Engineer: The site on this Streptomyces GNAT family N-acetyltransferase mixes exposed strands, a greasy loop and charged side chains. How does a 69-residue minibinder cover the nonpolar parts while satisfying the polar ones?

The target is MDLTALRLEAAAGPTGPALLLRPWTATDAPALVETYRDAVLRRWTGGAVDDEASAAGWVREQERGRATGERFAFAVVERRPDGTEGALAGHVVLKRPVAGAPGAEVGYWTAGHARGRGVAPRALDALVDWAFAAFAEDGLTRLELLHQQDNTASCRVAEKTGFALTGLLPAAPPAFPLAGHLHTVVRAAQQEDREAARQEGRKADRRGDRET

The starting binder is MKIKDIYFKADPSTFPKDVLEEVEKEFPDAVIYMRLFRPPDDDSKDLFLRVYLRLPDGEVIELNFFSKA

Here is the predicted structure of the unmutated complex.
Amino acid sequence: MDLTALRLEAAAGPTGPALLLRPWTATDAPALVETYRDAVLRRWTGGAVDDEASAAGWVREQERGRATGERFAFAVVERRPDGTEGALAGHVVLKRPVAGAPGAEVGYWTAGHARGRGVAPRALDALVDWAFAAFAEDGLTRLELLHQQDNTASCRVAEKTGFALTGLLPAAPPAFPLAGHLHTVVRAAQQEDREAARQEGRKADRRGDRET
Amino acid sequence: MKIKDIYFKADPSTFPKDVLEEVEKEFPDAVIYMRLFRPPDDDSKDLFLRVYLRLPDGEVIELNFFSKA
């Protein structure tokens, strides 16, 4: 599978146009700078982008993550009615901190001008469906979304996308000054198959001589 | 990623010390991920610790520990 050229689609909804999810590229740097002028975005993302140099560095880091398989980031772009690319509307990302683990993390943000139009839920749904399909053979069965407790917009996105609240995270200053929410979505059929296979593997190391 | 890189971003004193010591003793340097969390019920003080281990053959396994407060 060529993950460097991967494009995902989210259908138009009642709140906004269709969305294209595509890899970030160097030509996105000017739009990224403009997007990061938004104070709300800077607050929740830590303000990593200030100018074209830092934007280019940010894009290279996303490209590096794709190359290593540790991070699959997508620019979320609105589709115009004629099918061409419109405005940059957001970002979604699959983070795989441990290759081969059953769990991975997702993240997202929405550009200031695109808020309130269902961008994050629609883009995140597309990312989730892709991630479970793409990494099923790697045993991926769980995706987690983390946010600080006072980020009520993120809590609402989790609800809309089926990420159930499954845990409370202790604060970890300075990066995480407040306690957090751990939201989870599970692909139960794949999880059951993997757990059954793991149980069978441990038992199958015997020569099959069961007493009962 | 090591237990100390992940673990010390959370408050380790809120998890039973003997469970953490057992994991480190049984699997030195095999722990590659830890996440500490509580059940979403505000009344509970129980703790969950999720640990990923990389075994010598490269297999990653998940362990889940539960500690009553």

Analyst: Every structure and binding outcome here is computed rather than measured. Each round modifies the best design so far and is compared with it.

Engineer: Binder R54, on the third strand, grazes target V98 and A99. Is R54K a substitution I'd regret ordering?

Analyst: No, predicted binding improves, and it stays. The lysine rests against target V98, and the binder shifts, bringing its Y33 onto target P97. The slimmer side chain may fit this loop better.

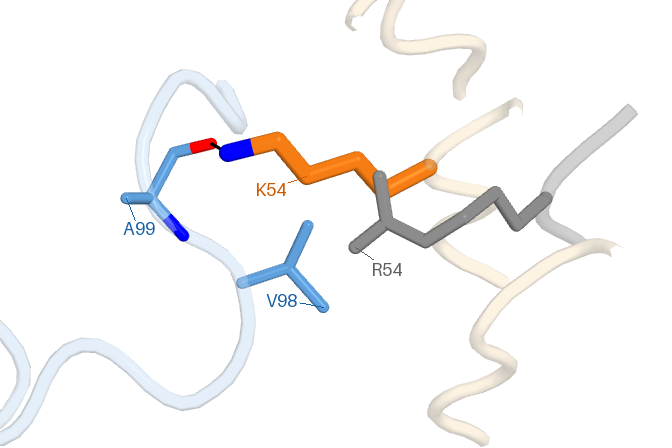
R54K beside target V98 and A99, with the old side chain gray, the new one orange and the target blue. The close-ups each come from a single predicted structure, whose polar contacts are dashed; only those that persist from model to model count as bonds in the text.

Engineer: Binder V31 has no steady contact, and P40 lies against target L165 and T166. Would V31K/P40L be a step backward?

Analyst: No, a predicted step forward, and both carry on. K31 forms a salt bridge with target E70 and hydrogen-bonds to the P97 backbone. L40 covers target L165 through L168 and pairs with the T166 backbone, plausibly using the amide hydrogen that proline lacks. Either could be responsible.

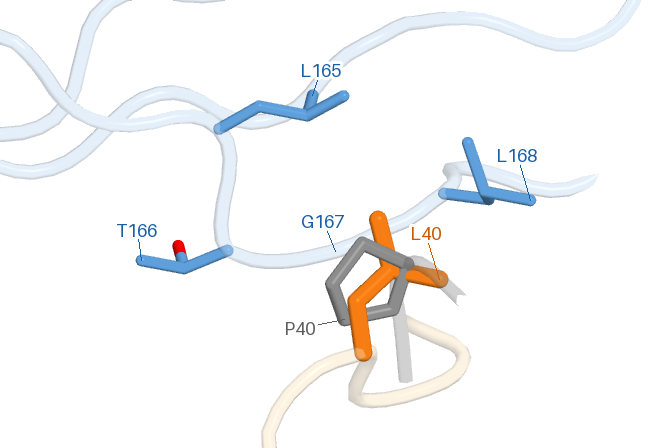
P40L with target L165 through L168.

Engineer: Binder Y33 touches target P97, P39 skims T166 and G167, and L40 holds that same strand. Evaluate Y33D/P39R/L40I.

Analyst: A far worse binder in prediction, with no reliable placement. New charges or isoleucine's branching might disturb the fit, but I can't separate them.

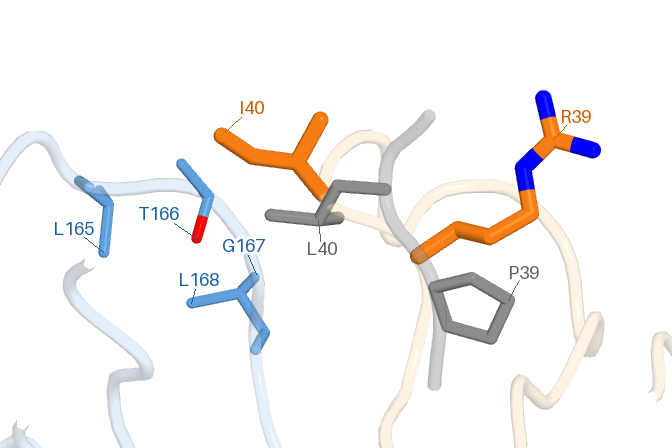
L40I and P39R with target L165 through L168.

Engineer: Binder V60, on the fourth strand, sits against target G100 and A101. Is complex formation favored by V60T?

Analyst: Disfavored, computationally. Threonine keeps those contacts and adds a hydrogen bond to the target's A99 backbone, which perhaps fails to repay the cost of taking a hydroxyl out of water.

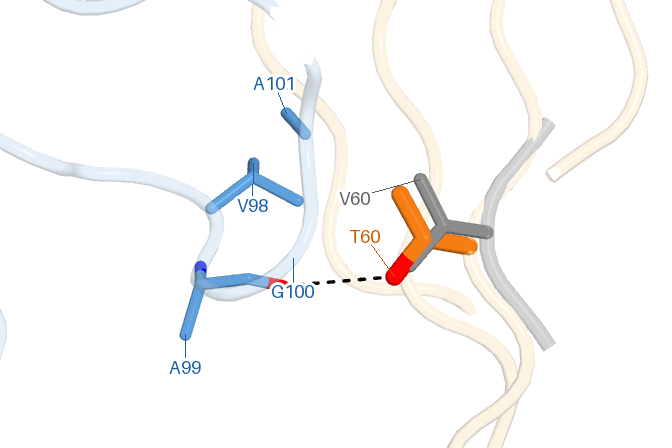
V60T with target V98 through A101.

Engineer: Binder Y7 has no steady partner, while R38 pairs backbones with target L168. Would I regret Y7W/R38Y?

Analyst: No, modelled binding improves, and both are kept. Y38 retains the pairing and lays its ring on target L168 and P170, a plausible nonpolar gain. W7 finds no steady contact, but the binder shifts and its Y33 reaches target V98 and G103, so credit is uncertain.

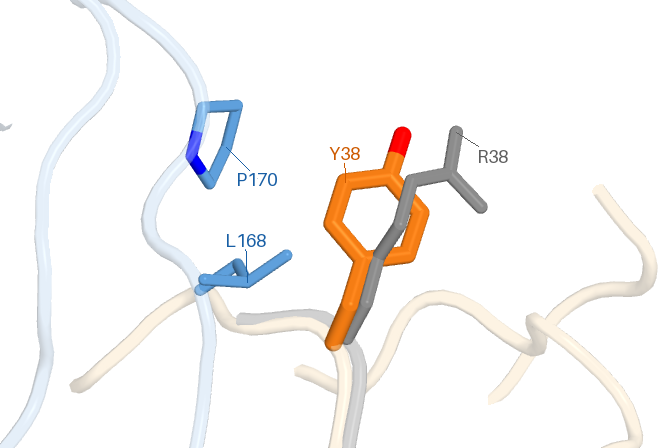
R38Y with target L168 and P170, the old binder overlaid on the new pose.

Engineer: Back at binder V60, against target G100 and A101, would V60S set us back?

Analyst: Yes, predicted binding worsens greatly, and no dependable pose emerges. Serine is smaller than threonine and also polar, so together they suggest this position needs nonpolar bulk.

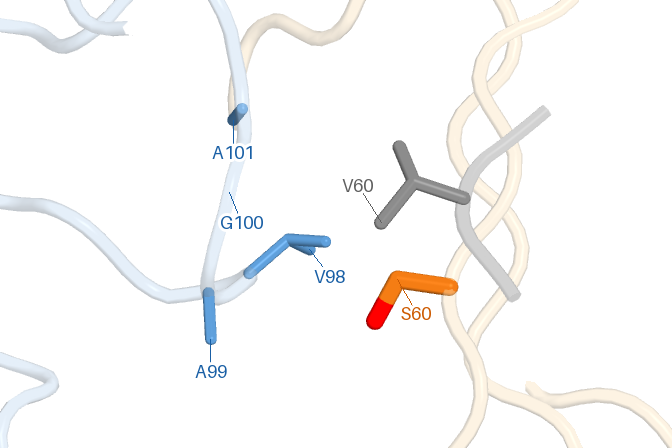
V60S with target V98 through A101.

Engineer: Binder Y33 now nestles among target P97, V98 and G103 through E105, hydrogen-bonding to E144 and the A104 and E105 backbone. Binder R50 bridges to target E144 near R142, and F48 has no steady contact. How does Y33W/F48A/R50F rate?

Analyst: Worse, by prediction. W33 keeps much of the packing but loses the hydrogen bonds, and F50 loses the salt bridge. Those polar losses may outweigh removing a positive charge near target R142.

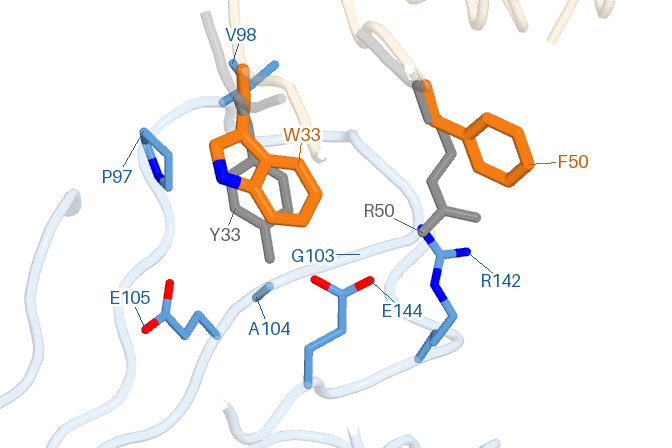
Y33W and R50F with target residues including E105, R142 and E144.

Engineer: Binder R35 bridges to target E105 and E144 and touches L146 and L182. V60 meets the target's G100 and A101, while E62 has no steady partner. Does R35F/V60Q/E62Y favor the complex?

Analyst: It is strongly disfavored in the prediction, without a credible pose. Phenylalanine cannot balance the glutamates, and glutamine makes position 60 polar again, so either might contribute.

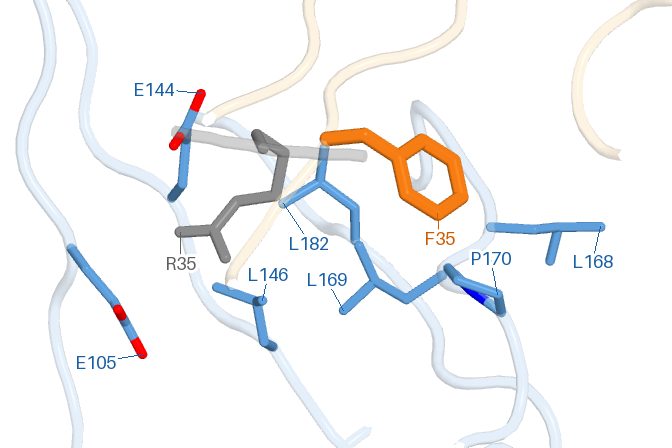
R35F with target residues including E105, E144, L146 and L182.

Engineer: Binder Y38 covers target L168 and P170, and F66 has no steady contact. Would I regret ordering Y38H/F66L?

Analyst: Probably, since predicted binding gets worse. H38 retains its hold on target L168 but loses P170, while L66 just brushes target R202. The smaller ring may cover too little, though F66L could matter too.

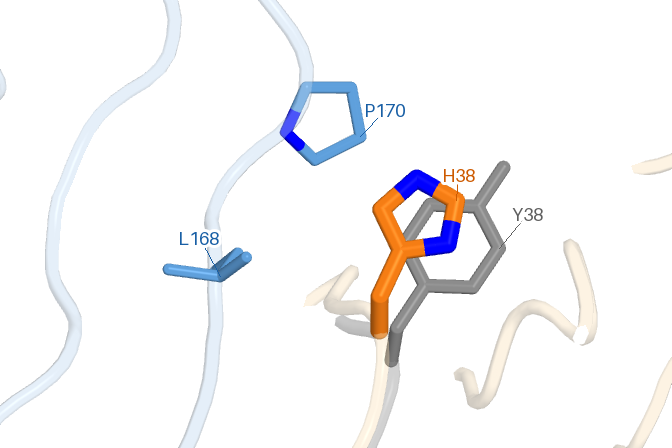
Y38H with target L168 and P170.

Engineer: Binder L20, in the helix, makes no steady contact, whereas Y33 has that network around target P97 and E105. Is L20M/Y33S a step backward?

Analyst: No, predicted binding roughly stands still, so neither is adopted. M20 gains no contact, and S33 only grazes target P97 and V98. The contacts don't explain this tolerance, which warns against calling the tyrosine essential.

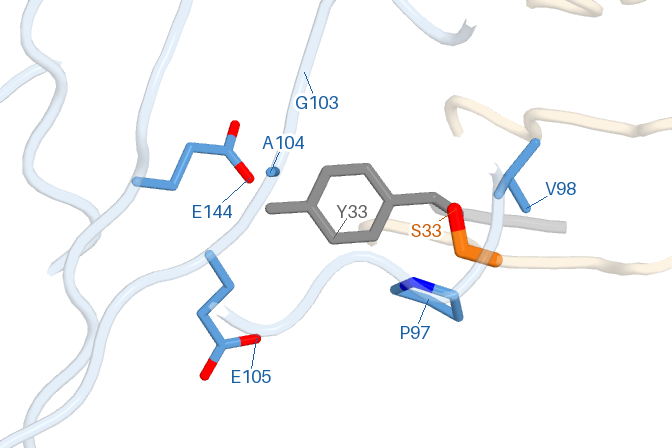
Y33S with target residues including P97, V98, E105 and E144.

Engineer: Binder F37 leans on target L182, and F48 has no steady partner. Evaluate F37V/F48L.

Analyst: A far worse binder, as modelled. V37 still reaches target L182 and adds G167, and L48 gains nothing. The binder shifts, drawing its Y33 off target G103 and A104. Losing aromatic bulk may unsettle the sheet's fit.

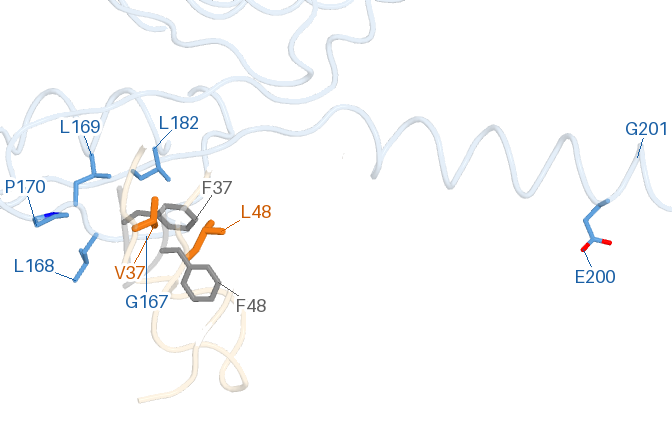
F37V and F48L with target residues including G167 and L182.

Engineer: Binder I3 touches target P102, Y33 lies by P97 and E105, and F37 meets L182. Is the complex favored by I3V/Y33W/F37V?

Analyst: It is heavily disfavored in prediction, with no trustworthy arrangement. Y33W and F37V each appeared in earlier setbacks, but neither has been tested alone.

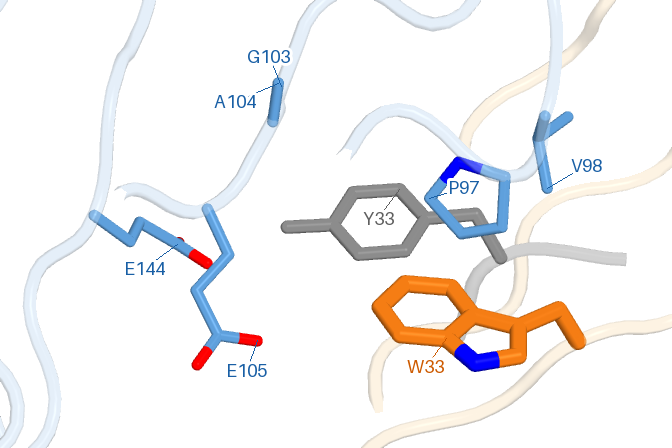
Y33W with target residues including P97, V98, E105 and E144.

Engineer: Binder E24 in the helix, F27 in a loop and V51 on the third strand all lack steady target contacts. Would I regret E24R/F27Y/V51I?

Analyst: No, computed binding improves, and all are carried forward. None gains a contact, though the pose shifts and binder V60 reaches target V98. An indirect effect through the binder's fold is possible, but unproven.

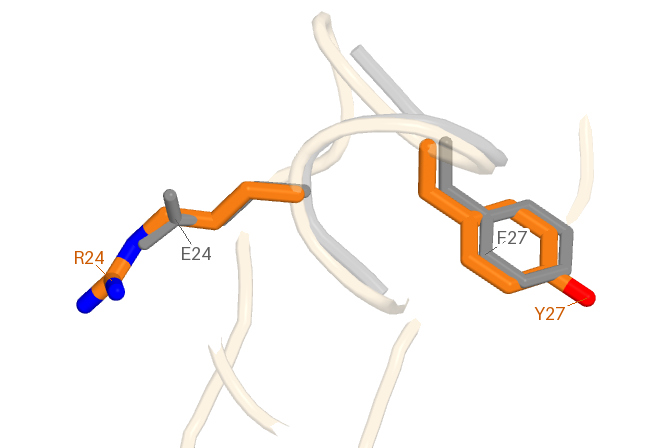
E24R and F27Y, with no target residue near enough to draw.

Engineer: Binder M1 has no steady contact. Would M1V move us backward?

Analyst: No, predicted binding is about level, and methionine stays. Valine only brushes target E137, probably too little to matter.

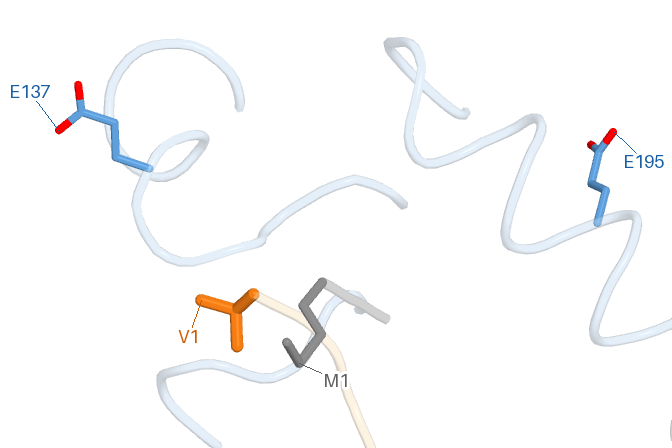
M1V with target E137 and E195.

Engineer: Binder I3 rests on target P102, while M1 and D43 have no steady partners. Is M1V/I3T/D43G better, worse or equivalent?

Analyst: Far worse, in prediction. V1 takes over target P102, T3 and G43 make no steady contact, and binder Y33 leaves target G103 and A104. Since M1V alone was neutral, suspicion falls on the polar threonine or the flexible glycine.

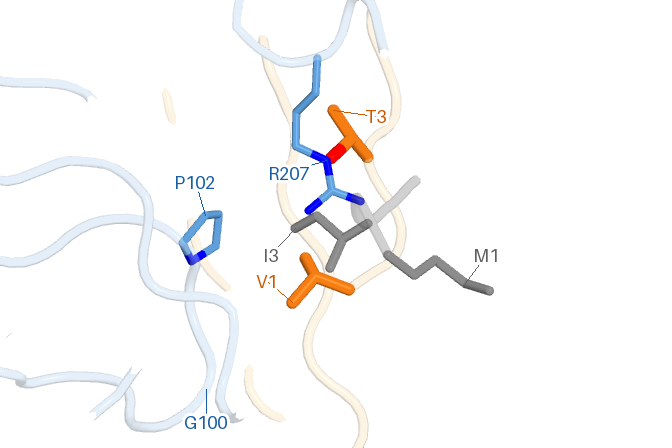
M1V and I3T with target G100, P102 and R207, the old binder overlaid on the new pose.

Engineer: Binder I3 meets target P102, and F48 now touches target R207. Does I3W/F48A favor complex formation?

Analyst: The prediction disfavors it. Both contacts vanish, and binder Y33 again leaves target G103 and A104. Tryptophan may be too bulky beside the proline, or alanine too short to reach the arginine.

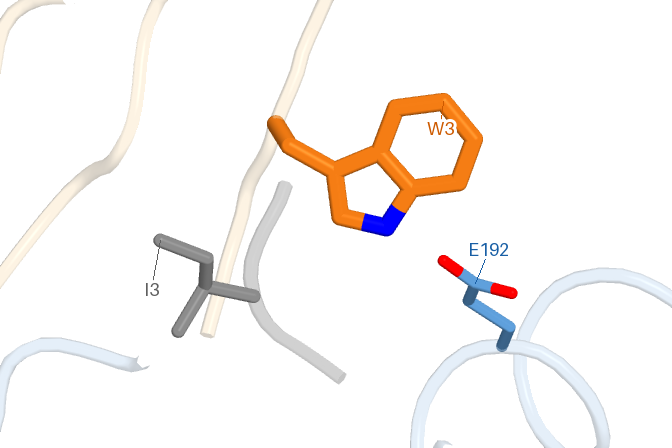
I3W with target E192, the old binder overlaid on the new pose.

Engineer: Binder I3 touches target P102, R35 bridges to E105 and E144, and L40 covers L165 through L168. Is I3L/R35D/L40R an order I'd regret?

Analyst: Probably, as predicted binding is far worse and no convincing pose appears. Aspartate would face the target's glutamates, and arginine would bring charge to a largely nonpolar patch. Either could hurt.

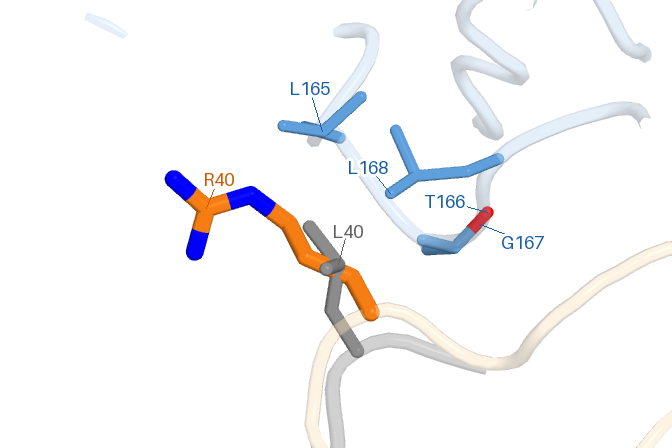
L40R with target L165 through L168.

Engineer: Binder Y33 has its network around target P97 and E105, and P39 skims T166 and G167. Would Y33L/P39D be a step backward?

Analyst: Yes, modelled binding worsens. L33 keeps only target P97 and V98, D39 grazes target T166 and R198, and binder Y38 loses target P170. With serine tolerated at 33, P39D may be the larger problem, though it isn't isolated.

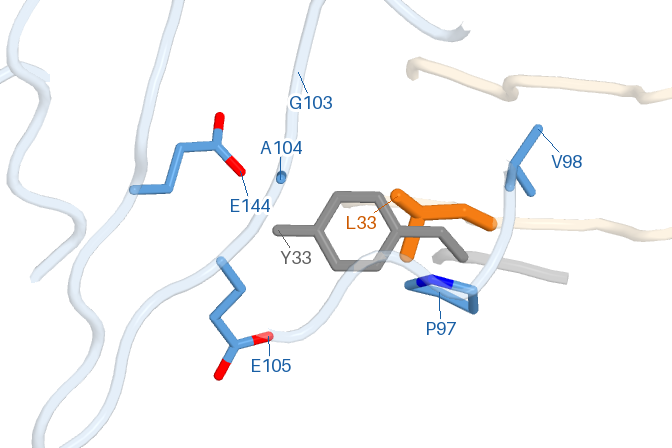
Y33L with target residues including P97, V98, E105 and E144.

Engineer: Which design comes out best overall?

Analyst: The one carrying Y7W/E24R/F27Y/V31K/R38Y/P40L/V51I/R54K. It is predicted to bind far better than the start, with a confidently modelled interface. In it, binder W7 lies against target K203, R206 and R207, and K54 hydrogen-bonds to the target's A99 backbone.

Its sequence is MKIKDIWFKADPSTFPKDVLEEVRKEYPDAKIYMRLFYPLDDDSKDLFLRIYLKLPDGEVIELNFFSKA

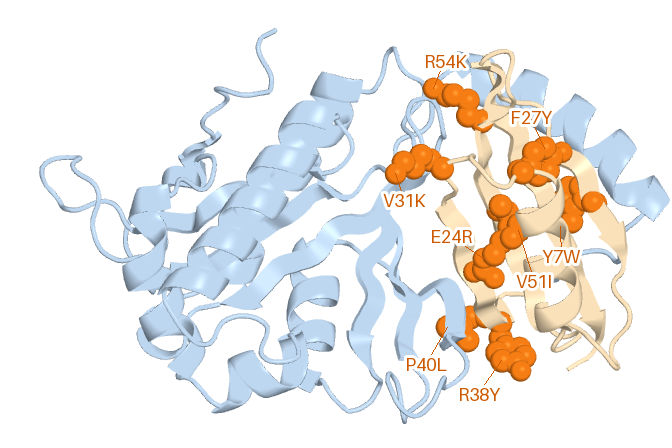
The final complex, target pale blue and binder pale orange, with side chains that differ from the start as orange spheres.

Engineer: So what does this target want from a binder?

Analyst: The predictions favor backbone pairing with target T166 and L168, with leucine at binder position 40 and aromatic rings at 37 and 38 covering the nearby nonpolar surface. Along target V98 through P102, they favor valine at 60, lysine at 54 and probably isoleucine at 3. Binder R35 and R50 complement the target's E105 and E144, and K31 its E70. Tyrosine at 33 makes extensive contacts but appears replaceable by serine.

The clearest thing to avoid is a small polar side chain at binder position 60. Removing the positive charge at 35, shrinking 37 or 38, and putting charge at 39 or 40 also look unfavorable, though that evidence comes only from combined substitutions.